Substitutions in a nanobody directed at a tRNA adenosine deaminase

A glutamate on a strand of the target, met in the starting model by both CDR2 and CDR3 of the binder, is the most distinctive residue of this site. The target is tRNA(adenine(34)) deaminase from an unclassified Hydrogenobaculum, possibly one domain of it, and the binder is a 126-residue nanobody. All structures and effects on binding described here are computed, not measured, and may be mistaken.

Target sequence: MQIEYIEQKLLELCKEAIAQDRIPVSAVVTKNDEIVSWAFNGIKSIEHAEIIALEKAMNVLNAKRLDGCNIYVSLEPCPMCTYAISLARIEKVYFFSLDDKKGAILSNANIIDHFELKLKWEYKKNSDFENMLKGYFKNKRRLTVLK

Starting nanobody: QVQLVESGGGLVQAGGSLRLSCAASGRTFLINAMGWFRQAPGKEREIVGAIAMLSGRTYYADSVRGRVTISRDYAQNTVYLQMNSLKPEDTAVYYCAAGDVTLLRRNLGPESFDYWGQGTQVTVSS

Predicted complex (target, then binder):
């Protein structure tokens, strides 16, 4: 029930990212079963959805850390975002698609285990997210060829 | 944007009950909470209550606590206000509101909500 609501919100955020010509990766931060912040990828190379959502959540809660919060991400976090999530003291990260090239929890190396981070994680496959990423990059290549 | 449409207003006798509904449409991913406000003639708009769309957690103003219930329908992005034991002083225009707001914050005034319906009249006769 709750997780399906968050999945749908992540999907709508990814659709909005595509509409703004941004990579369709989205993130939602929760505390006490309430949404605190949300984001999708920005324009700049380090403006990953997770980074933006974490900073917004700290501002909303007027807090330097996010104890008691969870984060839900459409794509498996990369090393940068996995470590940032841990530094923010997020309790658990959920992700709904794998990143076989840059995923830092399950797909390549488990940096949580490697660095003995206290971050819990859960993967729940939802192929809609992977299909959106593939479609986005396929469409970008087609438009570039047409130039 | 988000469009909010209220329904269910009308005339009711004191002691009676009324159920208002509010359907959200458009870019509903922009909202995390919905609420109900009311405005009686000559008075400022005041919150009745709000509901977090994710959890269903509710907030109620002291003036109506125990007499109203807010609920939601996930599938339709619709919220309801059930009002019981209505009094003549409950007579007002009732507005649905929505926004990117968390009920974890204490100050829930009209400025916290981004989207508003046109309002529906509730009249409670003695």
């Amino acid at each position: 029930m709750q997780i399906e609501y968050i999945e749908q919100k992540l999907l709508e955020l990814c659709k909005e990212a595509i509409a703004q010509d941004r990579i369709p990766v989205s993130a939602v931060v929760t505390k006490n079963d309430e949404i605190v912040s949300w984001a999708f990828n920005g324009i700049k190379s380090i403006e990953h959805a997770e980074i933006i959502a974490l900073e917004k959540a700290m501002n909303v809660l007027n807090a330097k850390r996010l104890d008691g919060c969870n984060i839900y991400v459409s794509l498996e976090p990369c090393p940068m975002c996995t470590y940032a999530i841990s530094l923010a003291r997020i309790e658990k990260v959920y992700f709904f698609s794998l990143d076989d090239k840059k995923g830092a929890i399950l797909s390549n190396a488990n940096i949580i285990d490697h660095f003995e981070l206290k971050l819990k994680w859960e993967y729940k496959k939802n192929s809609d997210f992977e299909n959106m990423l593939k479609g986005y990059f396929k469409n970008k290549r087609r438009l570039t060829v047409l130039k | 944007q988000v469009q909010l449409v209220e329904s269910g207003g009308g005339l009711v006798q004191a002691g009676g009950s009324l159920r208002l509904s509010c359907a959200a449409s458009g870019r509903t991913f922009l909202i995390n909470a919905m609420g109900w406000f009311r405005q009686a003639p000559g008075k400022e708009r005041e919150i009745v209550g709000a509901i977090a769309m994710l959890s269903g957690r509710t907030y109620y103003a002291d003036s109506v606590r125990g007499r109203v219930t807010i609920s939601r329908d996930y599938a339709q992005n619709t919220v309801y206000l059930q009002m019981n034991s209505l009094k003549p002083e409950d007579t007002a225009v009732y507005y649905c509101a929505a926004g990117d707001v968390t009920l974890l914050r204490r100050n829930l005034g009209p400025e916290s909500f981004d989207y508003w319906g046109q309002g529906t009249q509730v009249t409670v006769s003695s």

Numbering runs sequentially along each chain and follows no antibody scheme. The glutamate is target Glu34, which shares its strand with Ile35 and Trp38. Nearby, the target's N-terminal helix presents Tyr5, Lys9, Glu12, Leu13 and Glu16, and another helix contributes Val60 and Leu61. Every substitution is in the binder, and each variant is compared with the parent, the best design up to that point.

Once p.Leu54Asp + p.Leu103Arg is in the sequence, predicted affinity is far lower. In the parent, Leu54 of CDR2 nestles among target Gln2, Tyr5, Ile6, Asp33, Glu34 and Ile35, while Leu103 of CDR3 forms a backbone hydrogen bond with Glu34. The variant cannot be placed reliably on the target. An aspartate at 54 would put negative charge among nonpolar groups and beside acidic ones, a plausible cause, but its effect cannot be separated from that of the arginine.

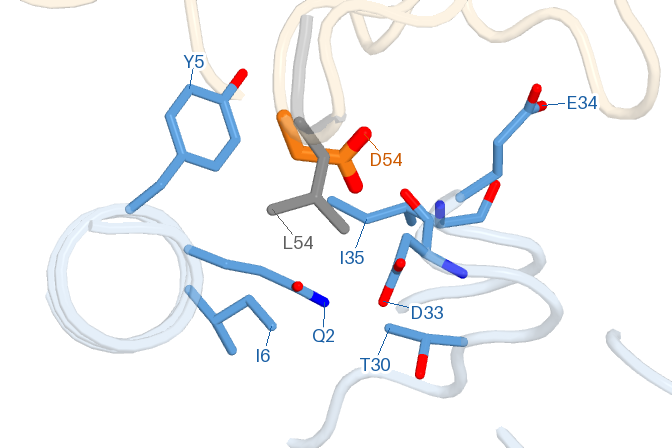
The p.Leu54Asp substitution, with the variant laid onto the parent's pose near target Tyr5, Ile6, Asp33, Glu34 and Ile35, shows the old side chain in gray, the new one in orange and target residues in blue. Only one of the repeated predictions is pictured each time, with dashes for its possible hydrogen bonds; the description keeps to bonds found in a majority of the models.

It seems that p.Asp100Tyr, when placed in the parent, is strongly unfavorable to predicted binding. Asp100 of CDR3 lies against target Trp38 and hydrogen-bonds to it, and with tyrosine the model finds no dependable binding mode. A small carboxylate is a good partner for an indole NH, and the much larger ring probably cannot take its place. The starting design remains the parent.

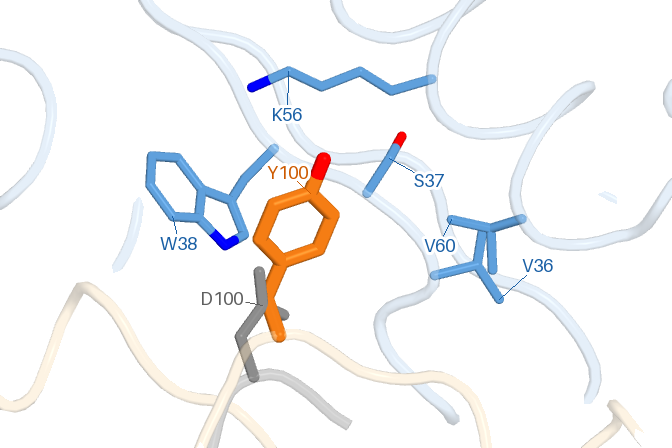
Position 100 in p.Asp100Tyr, with target Val36, Trp38, Lys56 and Val60.

Judged against the parent, p.Arg27Lys is predicted to confer improved binding. Both residues form a salt bridge from CDR1 to target Glu16, so the charge pairing is preserved. Elsewhere, binder Ser55 gains a hydrogen bond to Glu34 and Thr102 loses one, while binder Ala52 and Met53 ease away from Glu34 and Tyr5, respectively. These mixed shifts do not clearly explain the gain. The variant becomes the parent.

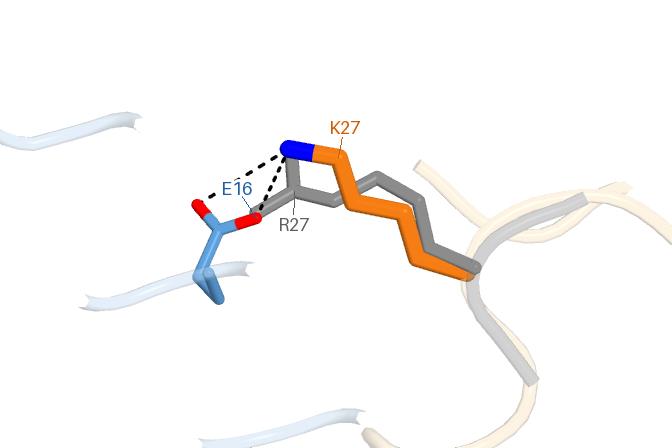
Position 27 in p.Arg27Lys, with target Glu16.

If p.Ile31Met + p.Met53Leu is introduced, binding is expected to be better. In the current parent, Ile31 of CDR1 only grazes target Tyr5 and Lys9, whereas Met31 makes a backbone hydrogen bond to Lys9, as isoleucine did in the starting model. Position 53 of CDR2 has only slight contact with Tyr5 before and after, and binder Leu54 trades target Met1 for Gln2. An unbranched side chain at 31 may let the loop settle more easily, but neither substitution is tested alone. Both are carried forward.

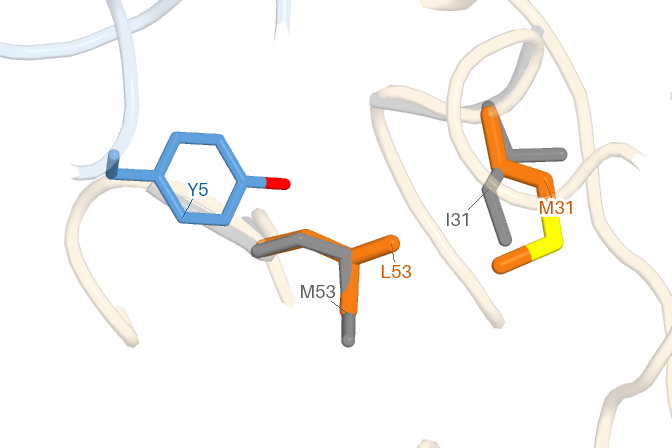
Positions 31 and 53 in p.Ile31Met + p.Met53Leu, with target Tyr5.

Once p.Thr102Pro is in the sequence, affinity is predicted to be lower. Thr102 of CDR3 hydrogen-bonds to target Glu34 in the present parent, and proline replaces this with packing against Val60. Binder Asp100 also loses its hold on target Trp38, and binder Leu104 its contact with Lys31. Proline has neither a hydroxyl nor a backbone NH and restricts the chain, so it probably disturbs the neighboring part of the loop as well. Threonine is retained.

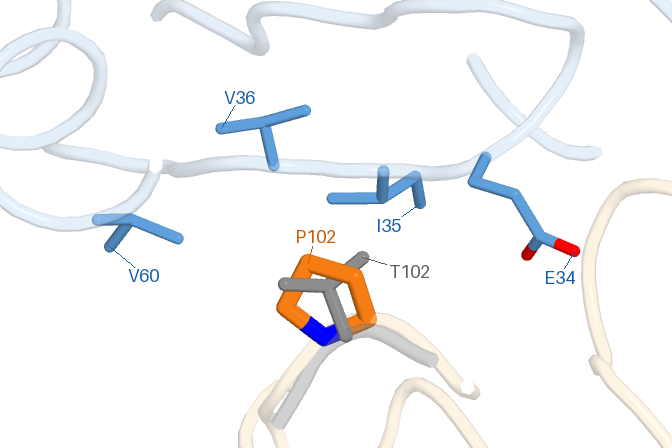
Position 102 in p.Thr102Pro, with target Glu34, Ile35, Val36 and Val60.

It seems that p.Leu30Ile + p.Leu53Ile is highly unfavorable to modelled binding. In the parent, Leu30 of CDR1 rests on target Trp38 and Leu53 brushes Tyr5; the variant yields no trustworthy complex. Isoleucine is as large and as nonpolar as leucine but branches next to the backbone, which suggests a problem of shape. Either position, or both, could be responsible, and the pair is discarded.

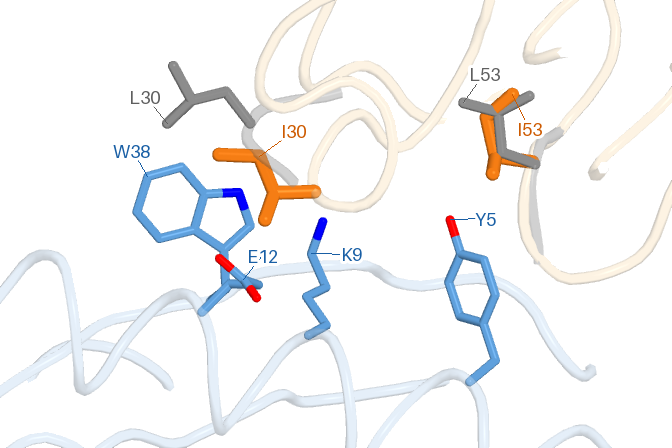
The p.Leu30Ile + p.Leu53Ile variant laid onto the parent's pose, with target Tyr5, Lys9, Glu12 and Trp38.

Judged against the parent, p.Phe29Gly confers greatly diminished binding in the prediction. Phe29 of CDR1 covers Glu12, Leu13 and Glu16 on the target helix, and its backbone hydrogen-bonds to Lys9. With glycine, no convincing pose emerges. Removing the ring would uncover Leu13 and the aliphatic parts of the glutamates while making the loop more flexible, so this residue probably serves as an anchor and is kept.

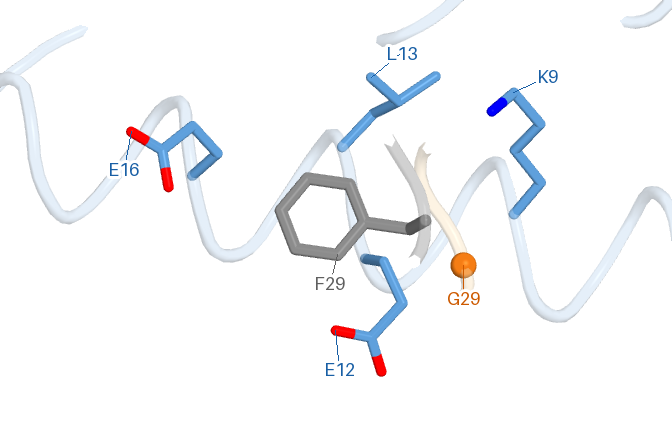
Position 29 in p.Phe29Gly, with target Lys9, Glu12, Leu13 and Glu16.

If p.Leu104Phe is made, the model indicates that binding is likely to be better. Leu104 of CDR3 contacts target Lys31 and Glu34 and has a backbone hydrogen bond to the latter. Phenylalanine keeps all of this and also reaches target Asn32 and Leu61, apparently filling nonpolar space that leucine leaves open. Binder Ser55 and Thr102 gain hydrogen bonds to the backbone of target Asp33 and Ile35, respectively, and Thr102 now packs against Glu34 while binder Arg57 ceases to. This variant is the new parent.

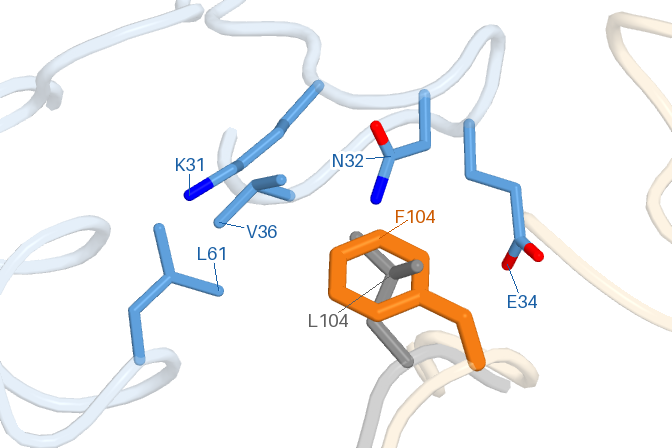
Position 104 in p.Leu104Phe, with target Lys31, Asn32, Glu34, Val36 and Leu61.

Once p.Arg105Ser is in the sequence, computed affinity is lower. Arg105 of CDR3 hydrogen-bonds to the backbone of target Val60 and lies along Leu61, whereas serine, evidently too short, hardly reaches Val60. Binder Ser55 and Arg57 also lose their bonds to the backbone of target Asp33 and Asn32. New contacts, including a salt bridge from binder Asp100 to target Lys56, appear not to compensate, and the parent stands.

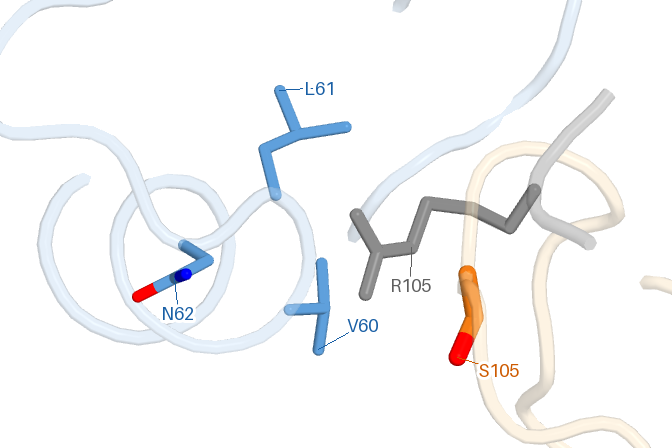
Position 105 in p.Arg105Ser, with target Val60, Leu61 and Asn62.

It seems that p.Leu53Val, when placed in the parent, is very unfavorable to predicted binding. Leu53 by now packs against target Tyr5, and valine does too. The losses appear in CDR1, where Lys27 gives up its salt bridge to target Glu16 and Phe29 leaves Leu13 and Glu16, although binder Ser55 and Asp100 gain contacts with Glu34 and Lys9. A short side chain branched near the backbone may alter how the loops sit together on the helix. Leucine stays.

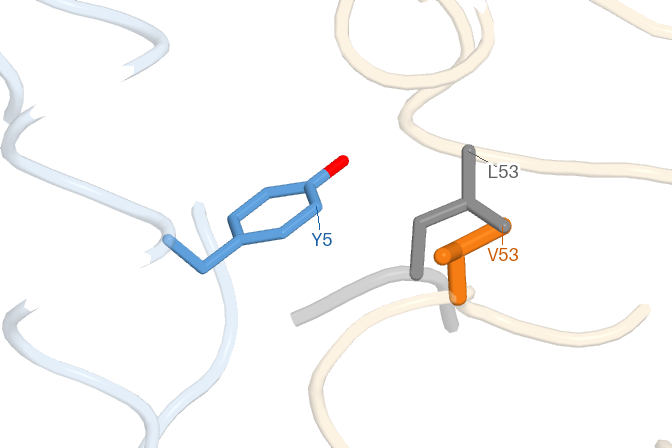
Position 53 in p.Leu53Val, with target Tyr5.

Judged against the parent, p.Ser55Thr is expected to confer much weaker binding. Ser55 of CDR2 sits against target Asp33 and hydrogen-bonds to its backbone. Threonine touches Asp33 and Gln2 but lacks that bond, and binder Arg57 loses its bond to the backbone of target Asn32. The added methyl group probably keeps the hydroxyl from a suitable position against this target loop, and the substitution is dropped.

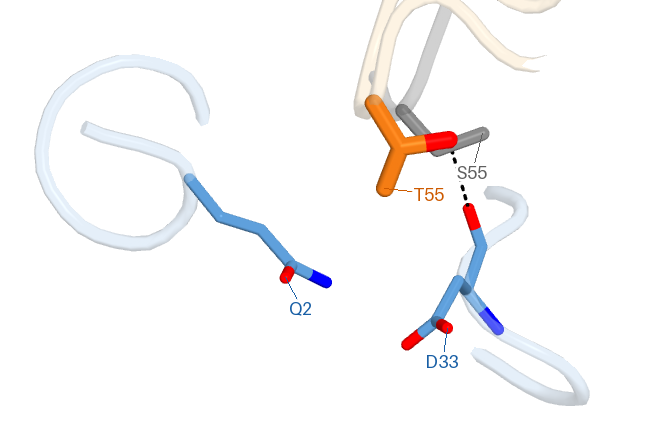
Position 55 in p.Ser55Thr, with target Gln2 and Asp33.

If p.Leu53Tyr is made, predicted binding is far poorer. The parent's leucine contacts target Tyr5, but the variant has no reliable pose in which to look for ring stacking. Together with the valine result, this suggests a space suited to a medium-sized aliphatic chain, which a rigid aromatic ring overfills. The parent is unchanged.

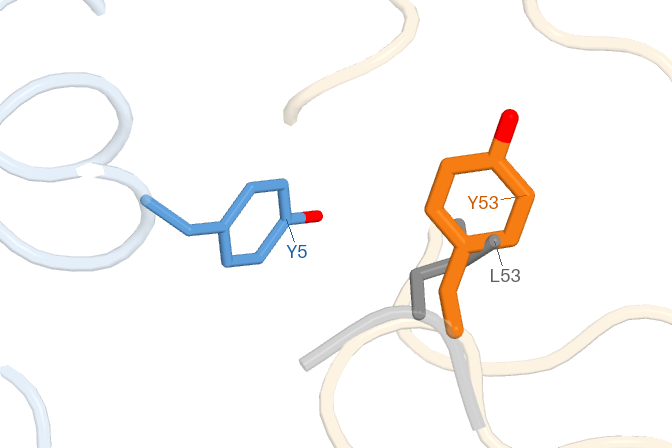
Position 53 in p.Leu53Tyr, with target Tyr5.

Once p.Phe104Tyr is in the sequence, affinity is expected to be much lower. Tyrosine still contacts target Lys31, Asn32 and Glu34 and adds a hydrogen bond to Asn32, but it loses the Leu61 packing and the backbone bond to Glu34. Binder Ser55, Arg57 and Asp100 lose their hydrogen bonds to target Asp33, Asn32 and Trp38, though Asp100 gains a salt bridge to Lys56. Accommodating the hydroxyl appears to displace the ring and the loop with it, so phenylalanine is retained.

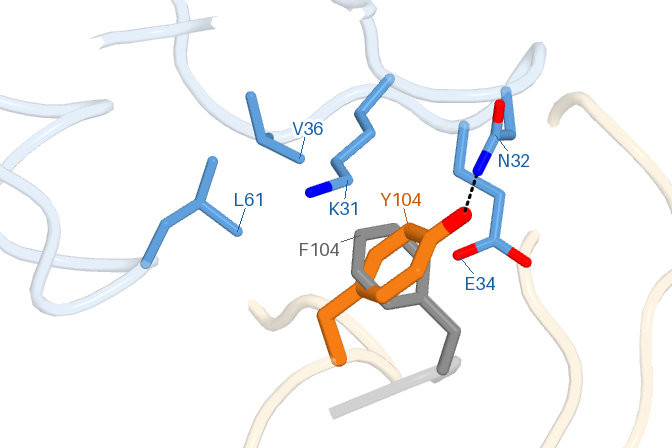
Position 104 in p.Phe104Tyr, with target Lys31, Asn32, Glu34, Val36 and Leu61.

It seems that p.Asn32Leu is strongly unfavorable to computed binding. The binder's Asn32, in CDR1, hydrogen-bonds to target Lys9 and packs against Ile35, and the leucine variant cannot be docked with confidence. Leucine is similar in size but cannot accept a hydrogen bond, which would likely leave the lysine's charge poorly satisfied. Asparagine stays.

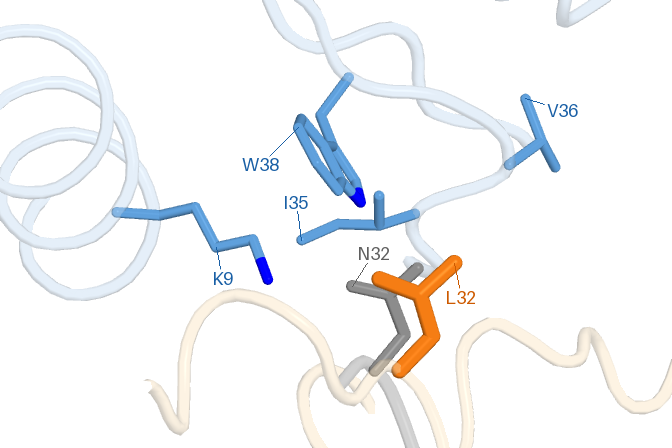
Binder position 32 in p.Asn32Leu, with target Lys9, Ile35, Val36 and Trp38.

Judged against the parent, p.Arg105Lys confers essentially no change in predicted binding. Lysine reproduces both the hydrogen bond to the backbone of target Val60 and the packing against Leu61. Set beside the serine result, this suggests that a long chain ending in a hydrogen-bond donor matters more than the guanidinium group itself. The parent keeps its arginine.

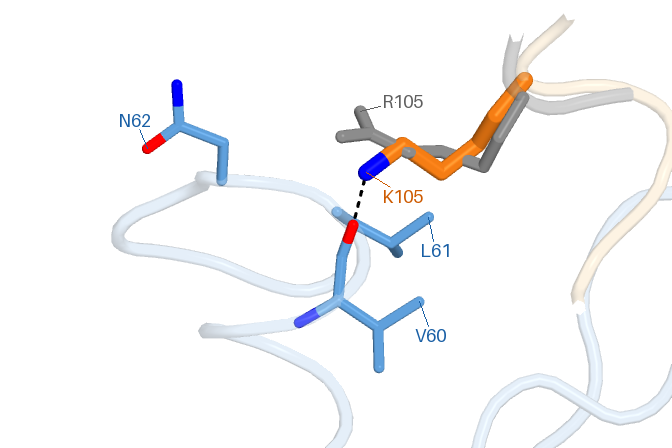
Position 105 in p.Arg105Lys, with target Val60, Leu61 and Asn62.

The best design overall carries p.Arg27Lys + p.Ile31Met + p.Met53Leu + p.Leu104Phe. It is predicted to bind far better than the starting nanobody, and its interface is modelled with confidence.

Final nanobody: QVQLVESGGGLVQAGGSLRLSCAASGKTFLMNAMGWFRQAPGKEREIVGAIALLSGRTYYADSVRGRVTISRDYAQNTVYLQMNSLKPEDTAVYYCAAGDVTLFRRNLGPESFDYWGQGTQVTVSS

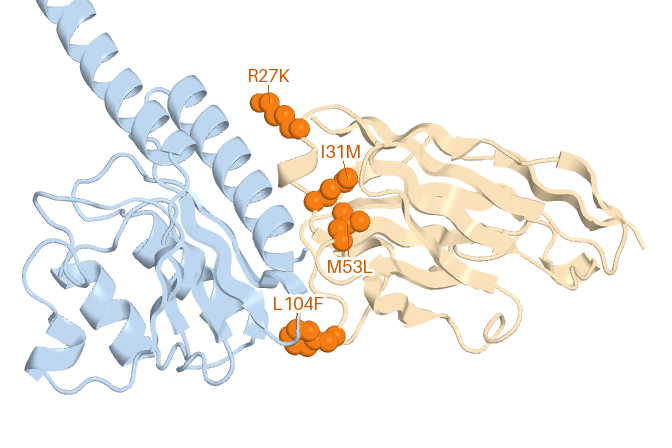
The final complex, with the target in pale blue, the binder in pale orange and the side chains that differ from the start as orange spheres.

Along the target's N-terminal helix, the predictions favor a positive residue at binder position 27 facing Glu16, with lysine ahead of arginine, a phenylalanine at 29 over Leu13, and a small polar amide at 32 for Lys9. Leucine at 53, beside Tyr5, and methionine at 31 are favored as a pair. Leucines at 30 and 54 provide nonpolar contact with Trp38 and the patch around Ile6 and Ile35, though neither is tested alone.

Along the Glu34 strand and the loop before it, the predictions favor compact hydrogen-bonding side chains at 55, 100 and 102, with the CDR3 backbone bonded to Glu34. Toward target Val60 and Leu61, they favor phenylalanine at 104 and either arginine or lysine at 105. They disfavor tyrosine at 53, 100 or 104, valine at 53, threonine at 55, proline at 102, leucine at 32, and drastic shortening at 29 or 105. An added contact appears to be worth little when it comes at the cost of the hydrogen bonds along this strand or the packing on the helix.